The target is Mu-like prophage FluMu protein gp41.

Target sequence: MIQTEFEFTLPKGYLDSEGNLHRQGVMRLSRAIDEIAPLRDPRVKSNPAYATVIILSRVITRLGALEQVTPLAIENLFAVDLNYLQTFYRQINELENQGNPDSETLSPPALPGPSY

Starting minibinder sequence: SELDSIAVLMKEFYEFHAKAKQDFADGVASGALADPGARSFAKFILDFLTRFFERVMKFLKRRRAALQ

Predicted complex (target, then binder):
């Protein structure tokens, strides 16, 4: 069994329009479609940095009491929280031995290439 | 065909990454990123997009090879 959802706590927290602070959330593992789909948003064509916003809005499945984690919510994060989430995203998506306690892989995992 | 779709996606991702690099370079050259904190933050974003680009390109290259 592979863990596919990971809890996080934001350093500062998302401040909503009502003044409520939301620090606790859940991020799921990304899929190939999550990393390809951002190119379909016209805002990404004009501003590649917006891909970060779209990817995070897709993979964050809960943030505090928000009914929906939208690109607008991600746009309005404090910079330190955005950096935290980008690092968290990389950490959970670069794990190859989830559910396996063997951590003897000391280098970045080699991707099994279809190279022939 | 699926191979044609992969080629289109690879071209789109190359253009995406090229624009991300150019936007950073333009920010440096124009002075918009003169502040070291702003430059460091923009560089952090570019590095994230670069790793993202590399992951997608590796996935697409593997899929292309599997179809040949």
């Amino acid at each position: 069994m592979i863990q596919t959802e990971f809890e996080f706590t934001l350093p500062k927290g998302y401040l909503d329009s009502e003044g409520n602070l939301h620090r606790q959330g859940v991020m799921r593992l990304s899929r190939a479609i999550d990393e390809i789909a951002p190119l379909r948003d016209p805002r990404v064509k004009s501003n590649p940095a917006y891909a970060t916003v779209i990817i995070l809005s897709r993979v964050i499945t809960r943030l505090g009491a928000l009914e929906q984690v939208t690109p607008l919510a991600i746009e309005n994060l404090f910079a330190v929280d955005l950096n935290y989430l980008q690092t968290f995203y990389r950490q959970i998506n670069e794990l190859e031995n989830q559910g396996n306690p063997d951590s003897e892989t000391l280098s970045p995992p080699a991707l099994p290439g279809p190279s022939y | 065909s699926e191979l044609d779709s992969i080629a289109v996606l690879m071209k789109e991702f190359y253009e995406f990454h090229a624009k991300a690099k150019q936007d950073f370079a333009d920010g440096v050259a124009s002075g918009a990123l003169a502040d070291p904190g702003a430059r460091s933050f923009a560089k952090f974003i570019l590095d994230f997009l670069t790793r993202f680009f590399e992951r997608v390109m590796k996935f697409l290259k593997r899929r292309r090879a599997a179809l040949q």

All structures and outcomes described here come from computation, and none has been measured in an experiment.

## Design 1: position 13

With the swap of binder phenylalanine 13 to tryptophan in place, the target is predicted to be engaged far worse than by the starting sequence. Phe13, on the binder's first helix, rests against target Ile36 and Leu39. The Trp13 variant cannot be placed reliably on the target, so its contacts are unknown, but the larger ring system may not fit this hydrophobic patch. The starting design remains the parent sequence, on which further swaps are made.

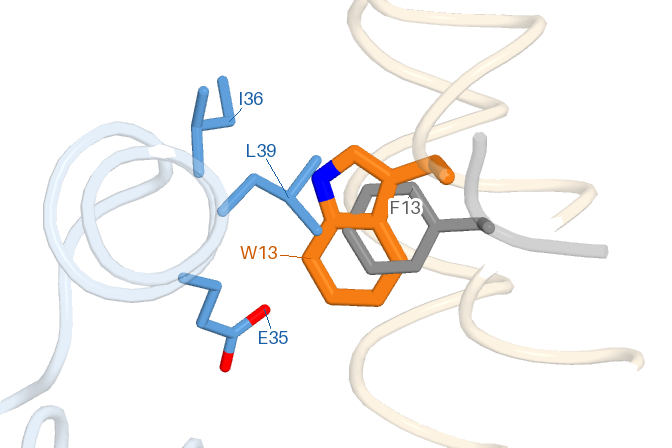
Phenylalanine 13 to tryptophan near target Glu35, Ile36 and Leu39, with the old side chain in gray, the new one in orange and target residues in blue. Here and below, any dashes link polar atoms that lie close in one sampled model; the text follows the consensus of the predictions, so the two can differ.

## Design 2: position 44

As long as phenylalanine 44 to lysine is included, the binder is expected to outbind the parent sequence by a wide margin. Phe44, on the second helix, lies against target Asn83 and Gln86, whereas Lys44 only grazes them. Binder Phe48 also loses contact with target Arg90. No new contact explains the gain, which may come from removing a bulky hydrophobic ring from beside polar amides. Lys44 is carried forward.

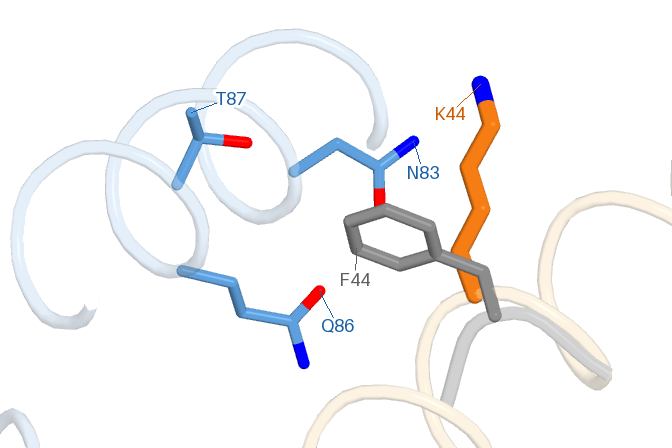
Phenylalanine 44 to lysine beside target Asn83, Gln86 and Thr87.

## Design 3: position 62

Swapping arginine 62 to glutamate is predicted to leave the binder about as able to bind the target. Neither side chain, late in the second helix, keeps a steady contact with the target, which probably explains why reversing the charge matters so little. The parent sequence keeps Arg62.

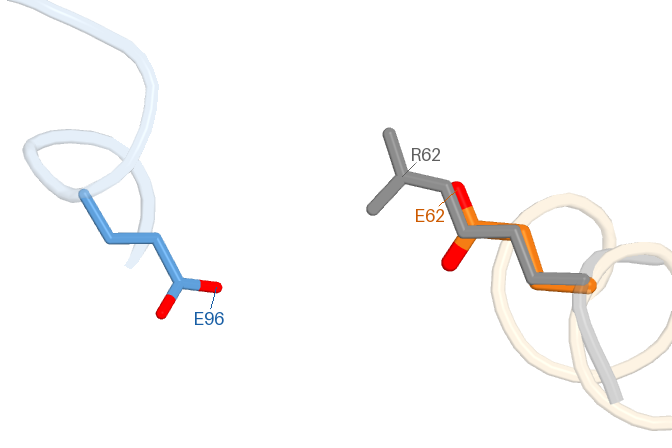
Arginine 62 to glutamate, shown with target Glu96.

## Design 4: positions 13 and 16

Following the swaps of phenylalanine 13 to alanine and phenylalanine 16 to isoleucine, the modelled complex is more stable. Both side chains sit on the first helix, and both become smaller. Ala13 keeps the contact with target Leu39 but gives up Ile36, while Ile16 retains target Leu39, Val44 and Pro48 but no longer reaches Ala51.

The binder shifts, bringing its Leu9 onto target Leu39, its Phe48 onto target Ile55 and its Phe52 onto target Pro38. Less bulk on the first helix may let both helices settle better, although neither swap can be credited alone. Both enter the parent sequence.

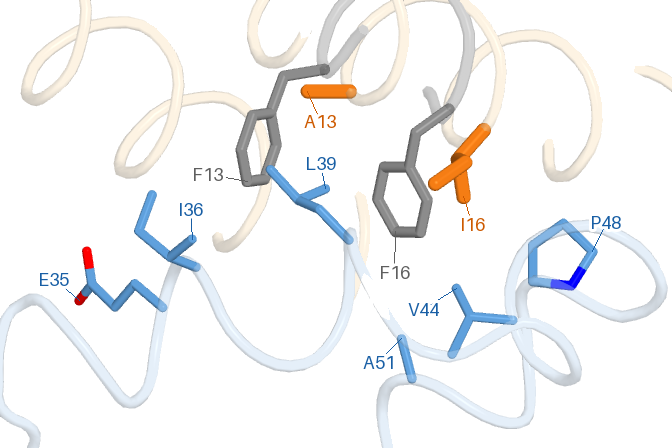
Phenylalanine 13 to alanine and phenylalanine 16 to isoleucine among target Ile36, Leu39, Val44, Pro48 and Ala51.

## Design 5: positions 16 and 44

With isoleucine 16 to lysine and lysine 44 to alanine in place, the target is predicted to be engaged about as well as by the parent sequence. Lys16 leaves target Leu39 and Val44 to lie along Lys45, Ser46 and Pro48, and Ala44 only brushes target Asn83 and Gln86. In the shifted pose, binder Glu2 forms a salt bridge with target Arg40 and binder Ile6 meets target Ile36, while binder Ala13 loses target Leu39. Gains and losses may cancel, and neither swap is kept.

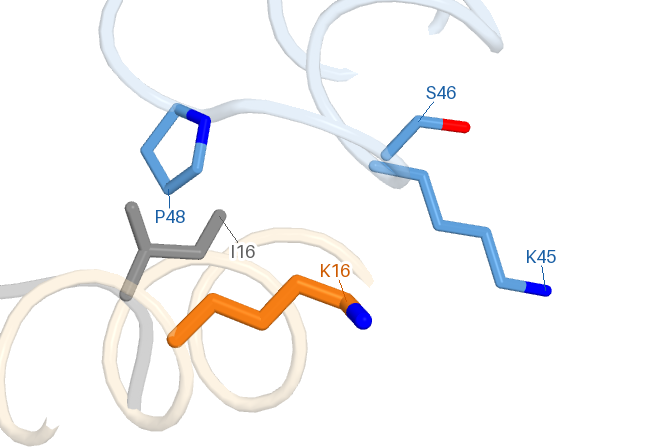
Isoleucine 16 to lysine near target Lys45, Ser46 and Pro48, with the old binder laid onto the new pose.

## Design 6: position 19

As long as it carries lysine 19 to phenylalanine, the binder is expected to underperform the parent sequence. Both side chains reach from the first helix to target Ser46 and Pro48, so the ring gains no new partner, and binder Phe52 loses target Pro38. This partly polar site may suit a flexible, hydrophilic side chain better than an aromatic one. Lys19 stays.

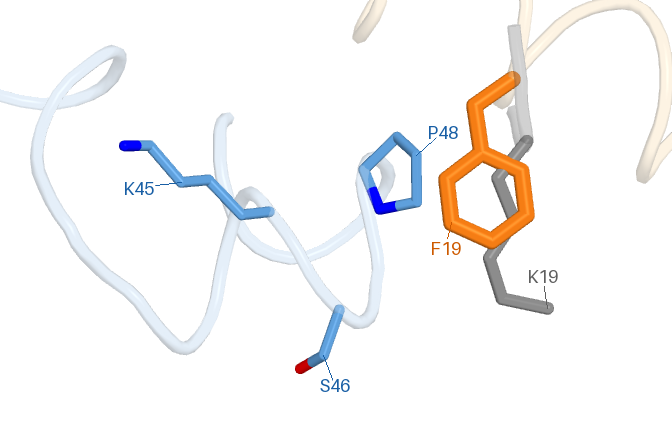
Lysine 19 to phenylalanine beside target Lys45, Ser46 and Pro48.

## Design 7: position 13

Swapping alanine 13 to glutamine is predicted to leave the binder far less able to bind the target. Ala13 sits against target Leu39, whereas Gln13 lies by target Val44, Lys45 and Pro48 and hydrogen bonds to the Lys45 backbone. The binder moves, taking its Ile16 off target Leu39 and Val44 and its Leu9 off target Ile36. The hydrogen bond appears to be poor compensation for this hydrophobic packing, and Ala13 is retained.

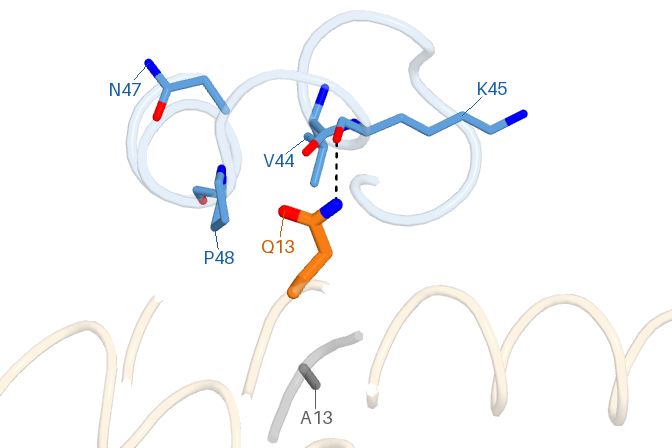
Alanine 13 to glutamine near target Val44, Lys45 and Pro48, with the old binder laid onto the new pose.

## Design 8: position 19

Following the swap of lysine 19 to glutamate, the computed complex is about equally stable. Glu19 keeps target Pro48 but not Ser46. Binder Glu12 gains a salt bridge with target Arg40, binder Leu49 moves from target Pro48 to Ala51, and binder Ala20 and Phe52 lose some packing. Either charge fares better here than phenylalanine, suggesting that polarity matters more than sign. The swap is not adopted.

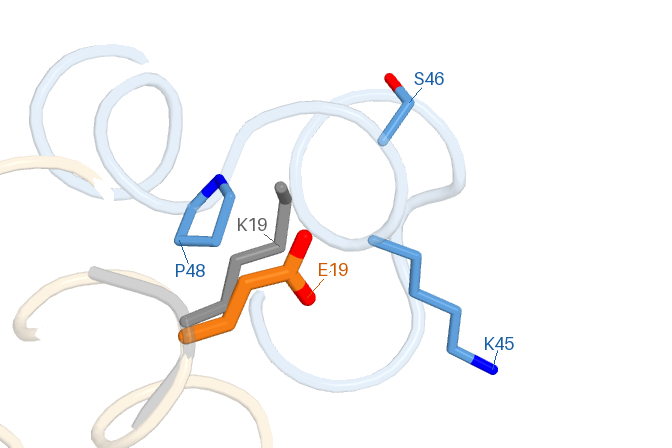
Lysine 19 to glutamate beside target Lys45, Ser46 and Pro48.

## Design 9: position 13

With alanine 13 to tyrosine in place, predicted engagement of the target is far worse than with the parent sequence. Tyr13 still meets target Leu39 and adds hydrogen bonds to the backbone of target Glu35 and Ile36. However, binder Leu9, Leu49 and Phe52 lose target Leu39, Pro48 and Pro38, respectively. Together with the tryptophan and glutamine results, this suggests that bulk at position 13 disturbs the surrounding fit. The parent sequence is unchanged.

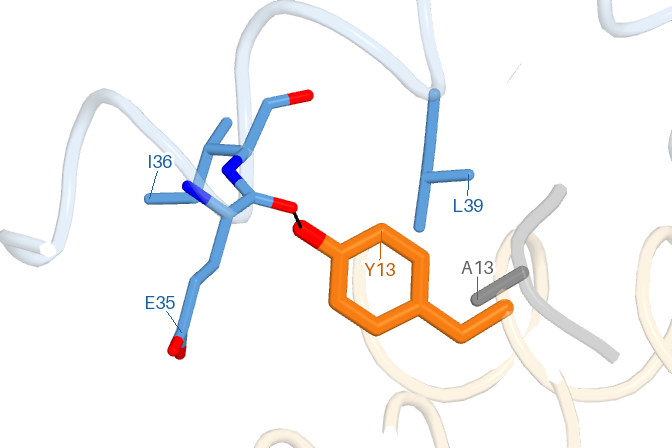
Alanine 13 to tyrosine next to target Glu35, Ile36 and Leu39.

## Design 10: position 52

Provided phenylalanine 52 to isoleucine is included, the binder is expected to outbind the parent sequence. Ile52, on the second helix, keeps target Glu35 and Ile55 and exchanges target Pro38 for Tyr89. Binder Glu12 gains a salt bridge with target Arg40 and binder Val56 reaches target Ile36, while binder Leu9 and Phe48 give up target Leu39 and Ile55, respectively. The compact, branched side chain may fit this site more easily than a rigid ring. Ile52 is carried forward.

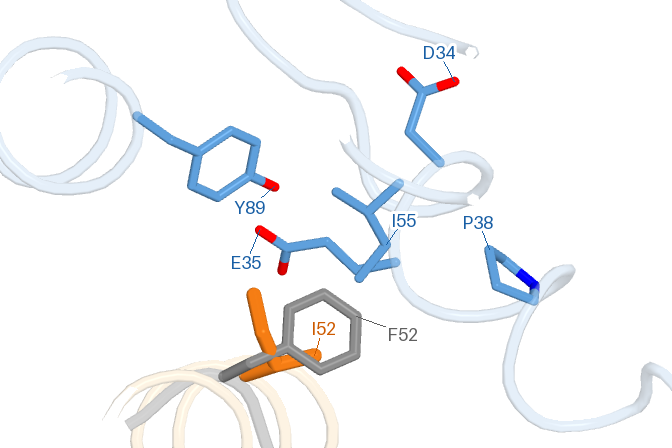
Phenylalanine 52 to isoleucine among target Glu35, Pro38, Ile55 and Tyr89.

## Design 11: position 44

The lysine 44 to threonine variant is predicted to be about as able to bind the target as the parent sequence. Lys44 leans on target Asn83 in the parent, whereas Thr44 only skims target Asn83 and Gln86, and binder Arg51 no longer rests on target Arg90. This supports the inference that design 2 benefits more from losing phenylalanine than from gaining lysine. Lys44 remains.

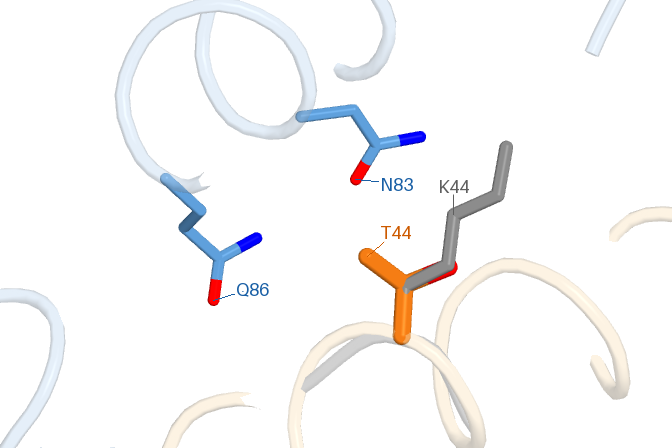
Lysine 44 to threonine beside target Asn83 and Gln86.

## Design 12: position 52

Following the swap of isoleucine 52 to arginine, the modelled complex is about as stable as before. Arg52 preserves the packing against target Glu35, Ile55 and Tyr89 and adds salt bridges with target Glu35 and Glu94. Binder Arg55, however, loses its own bridge to target Glu35. The new pairing may largely replace an existing one, at some cost in removing water from the charge. Ile52 is kept.

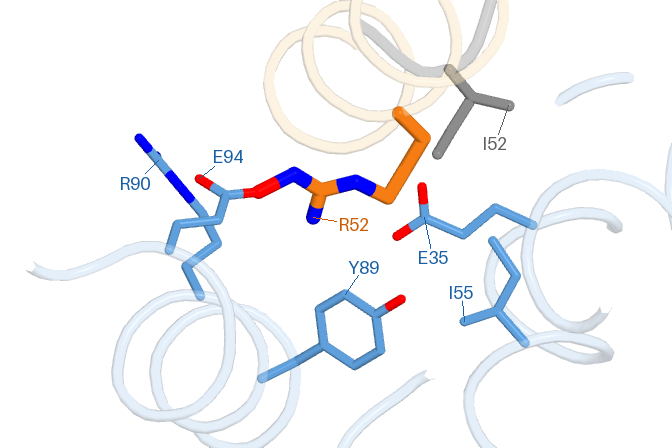
Isoleucine 52 to arginine among target Glu35, Ile55, Tyr89 and Glu94.

## Design 13: position 48

With phenylalanine 48 to glutamine in place, the target is predicted to be engaged worse than by the parent sequence. Phe48, on the second helix, spans target Thr52, Gln86, Tyr89 and Arg90. Gln48 retains only target Gln86, to which it hydrogen bonds. Binder Phe41 also loses target Ala79 and Leu82, and binder Ile52 loses target Tyr89. The broad ring seems to seat this stretch of helix in a way that the amide cannot, and Phe48 stays.

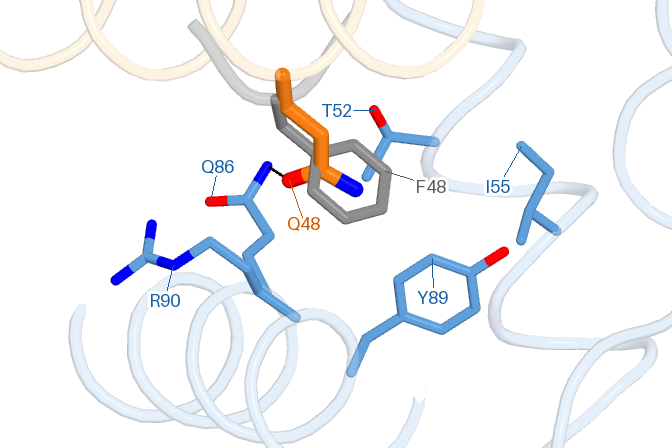
Phenylalanine 48 to glutamine among target Thr52, Gln86, Tyr89 and Arg90.

## Design 14: position 23

When aspartate 23 to histidine is included, the binder is expected to track the parent sequence closely. Asp23, on the first helix, hardly reaches target Pro48, and His23 makes only glancing contact with target Ser46, Asn47 and Pro48. Binder Lys19 trades target Ser46 for a hydrogen bond to the backbone of target Lys45. Position 23 appears peripheral, and the swap is dropped.

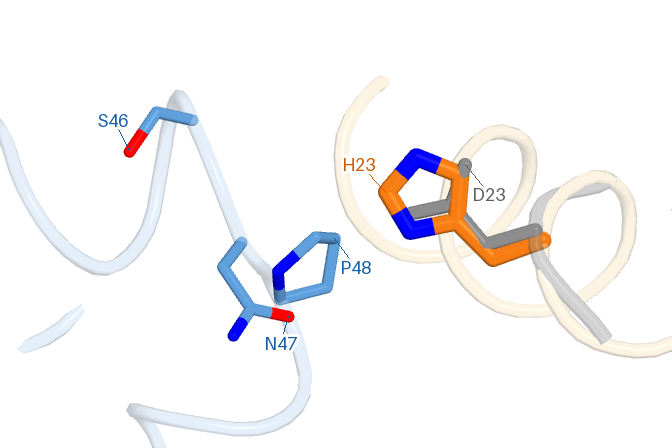
Aspartate 23 to histidine near target Ser46, Asn47 and Pro48.

## Design 15: positions 12 and 41

Swapping glutamate 12 to lysine and phenylalanine 41 to tyrosine is predicted to leave the binder about as able to bind the target. On the first helix, Glu12 forms salt bridges with target Arg40 and Lys45, which Lys12 forfeits. On the second, Tyr41 covers target Ala79, Leu82 and Asn83 just as Phe41 does. Binder Leu9 also regains target Leu39. Either the bridges contribute little or the other changes offset their loss. Neither swap is retained.

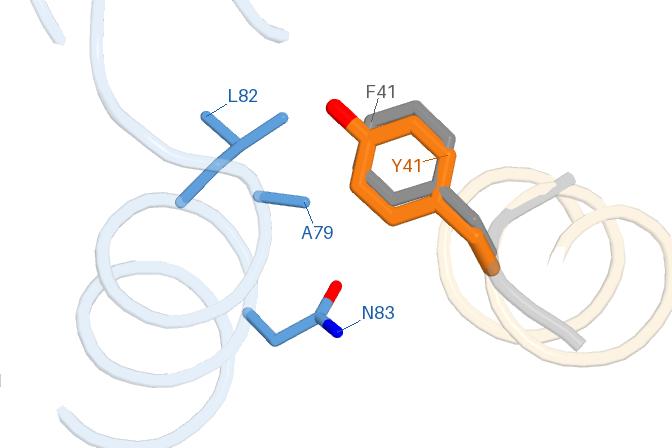
Phenylalanine 41 to tyrosine beside target Ala79, Leu82 and Asn83.

## Design 16: positions 20 and 45

Following the swaps of alanine 20 to methionine and isoleucine 45 to tyrosine, the computed complex is less stable. Met20, on the first helix, meets target Pro48 as alanine does. Tyr45, on the second, extends beyond target Ala49 to Thr52 and Leu82. Meanwhile, binder Phe41 loses target Leu82, and binder Leu49 moves from target Pro48 to Ala49 and Ala51. The larger side chains may displace their neighbours, but their separate effects are unknown. Both swaps are discarded.

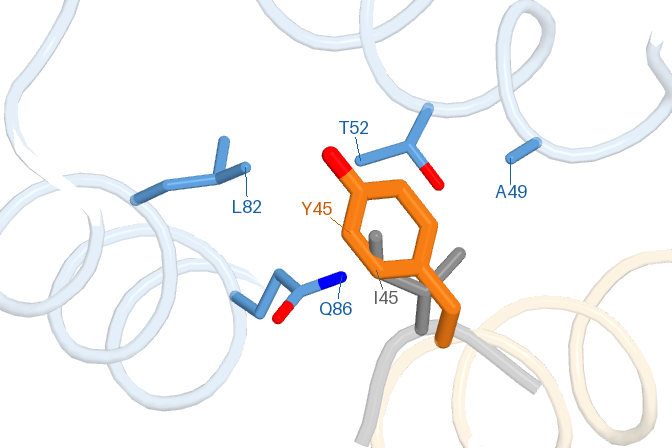
Isoleucine 45 to tyrosine among target Ala49, Thr52, Leu82 and Gln86.

## Design 17: positions 9 and 12

With leucine 9 to valine and glutamate 12 to proline in place, predicted engagement of the target is worse than with the parent sequence. The shorter Val9 keeps target Ile36 but not Arg40, and Pro12 loses the salt bridges with target Arg40 and Lys45. Proline also lacks the backbone amide hydrogen that helices rely on, so it may weaken the first helix. Either swap could be responsible, and neither is kept.

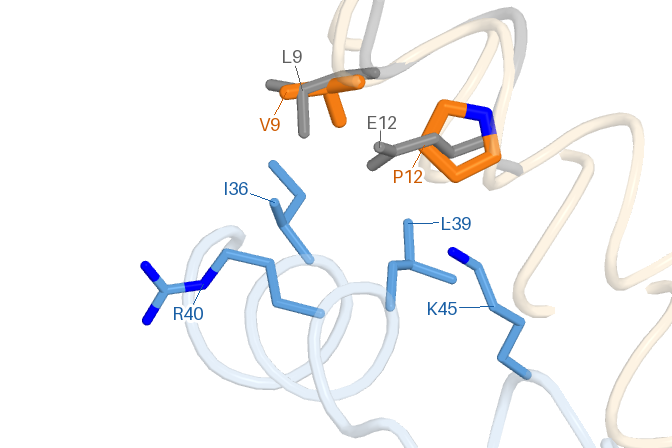
Leucine 9 to valine and glutamate 12 to proline near target Ile36, Leu39, Arg40 and Lys45.

## Design 18: position 54

With glutamate 54 to lysine included, the binder is expected to perform much like the parent sequence. This second-helix position has no lasting contact with the target in either form. Binder Phe48 loses target Arg90, apparently at little cost. Glu54 is retained.

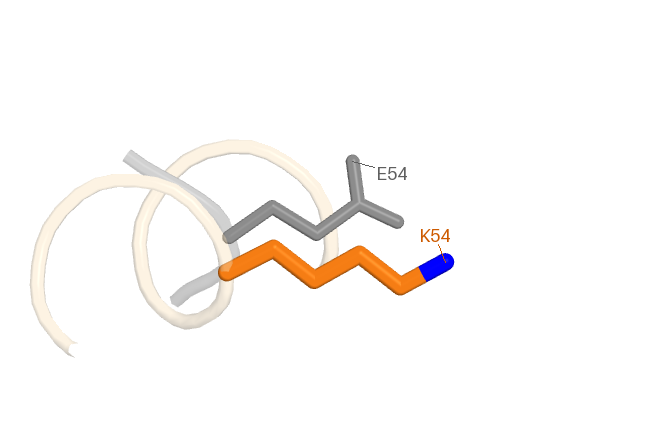
Glutamate 54 to lysine, with no target residue close enough to be drawn.

## The overall best design

Design 10 is the best overall and is predicted to bind far better than the starting sequence. It carries phenylalanine 13 to alanine, phenylalanine 16 to isoleucine, phenylalanine 44 to lysine and phenylalanine 52 to isoleucine.

Final sequence: SELDSIAVLMKEAYEIHAKAKQDFADGVASGALADPGARSFAKKILDFLTRIFERVMKFLKRRRAALQ

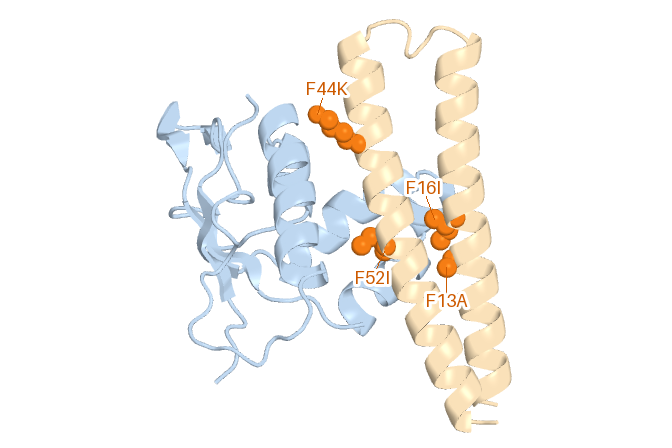
The whole final complex, with the target in pale blue, the binder in pale orange and the side chains that differ from the start as orange spheres.

On the binder's first helix, the predictions favor modestly sized hydrophobic side chains, with Leu9, Ala13, Ile16 and Ala20 covering target Ile36, Leu39, Val44 and Pro48. Position 13 is best kept small, since glutamine and tyrosine fare far worse than alanine despite their hydrogen bonds. Position 19 accepts either charge but disfavors phenylalanine. Binder Glu12 pairs with target Arg40 and Lys45, although these bridges may be dispensable.

On the second helix, the predictions favor keeping the ring of Phe48 against target Thr52, Gln86, Tyr89 and Arg90. Position 52 does better with isoleucine or arginine than with phenylalanine against target Glu35, Ile55 and Tyr89, and position 44 is served by lysine or threonine. Binder Phe41, Ile45, Leu49, Val56 and Phe59 extend the hydrophobic face and binder Arg55 pairs with target Glu35, though none of these is varied alone. Positions 23, 54 and 62 tolerate the swaps tried.

The predictions argue against bulk at position 13, phenylalanine at 44 and replacing the ring at 48 with an amide. They also disfavor enlarging positions 20 and 45 together, and combining valine at 9 with proline at 12.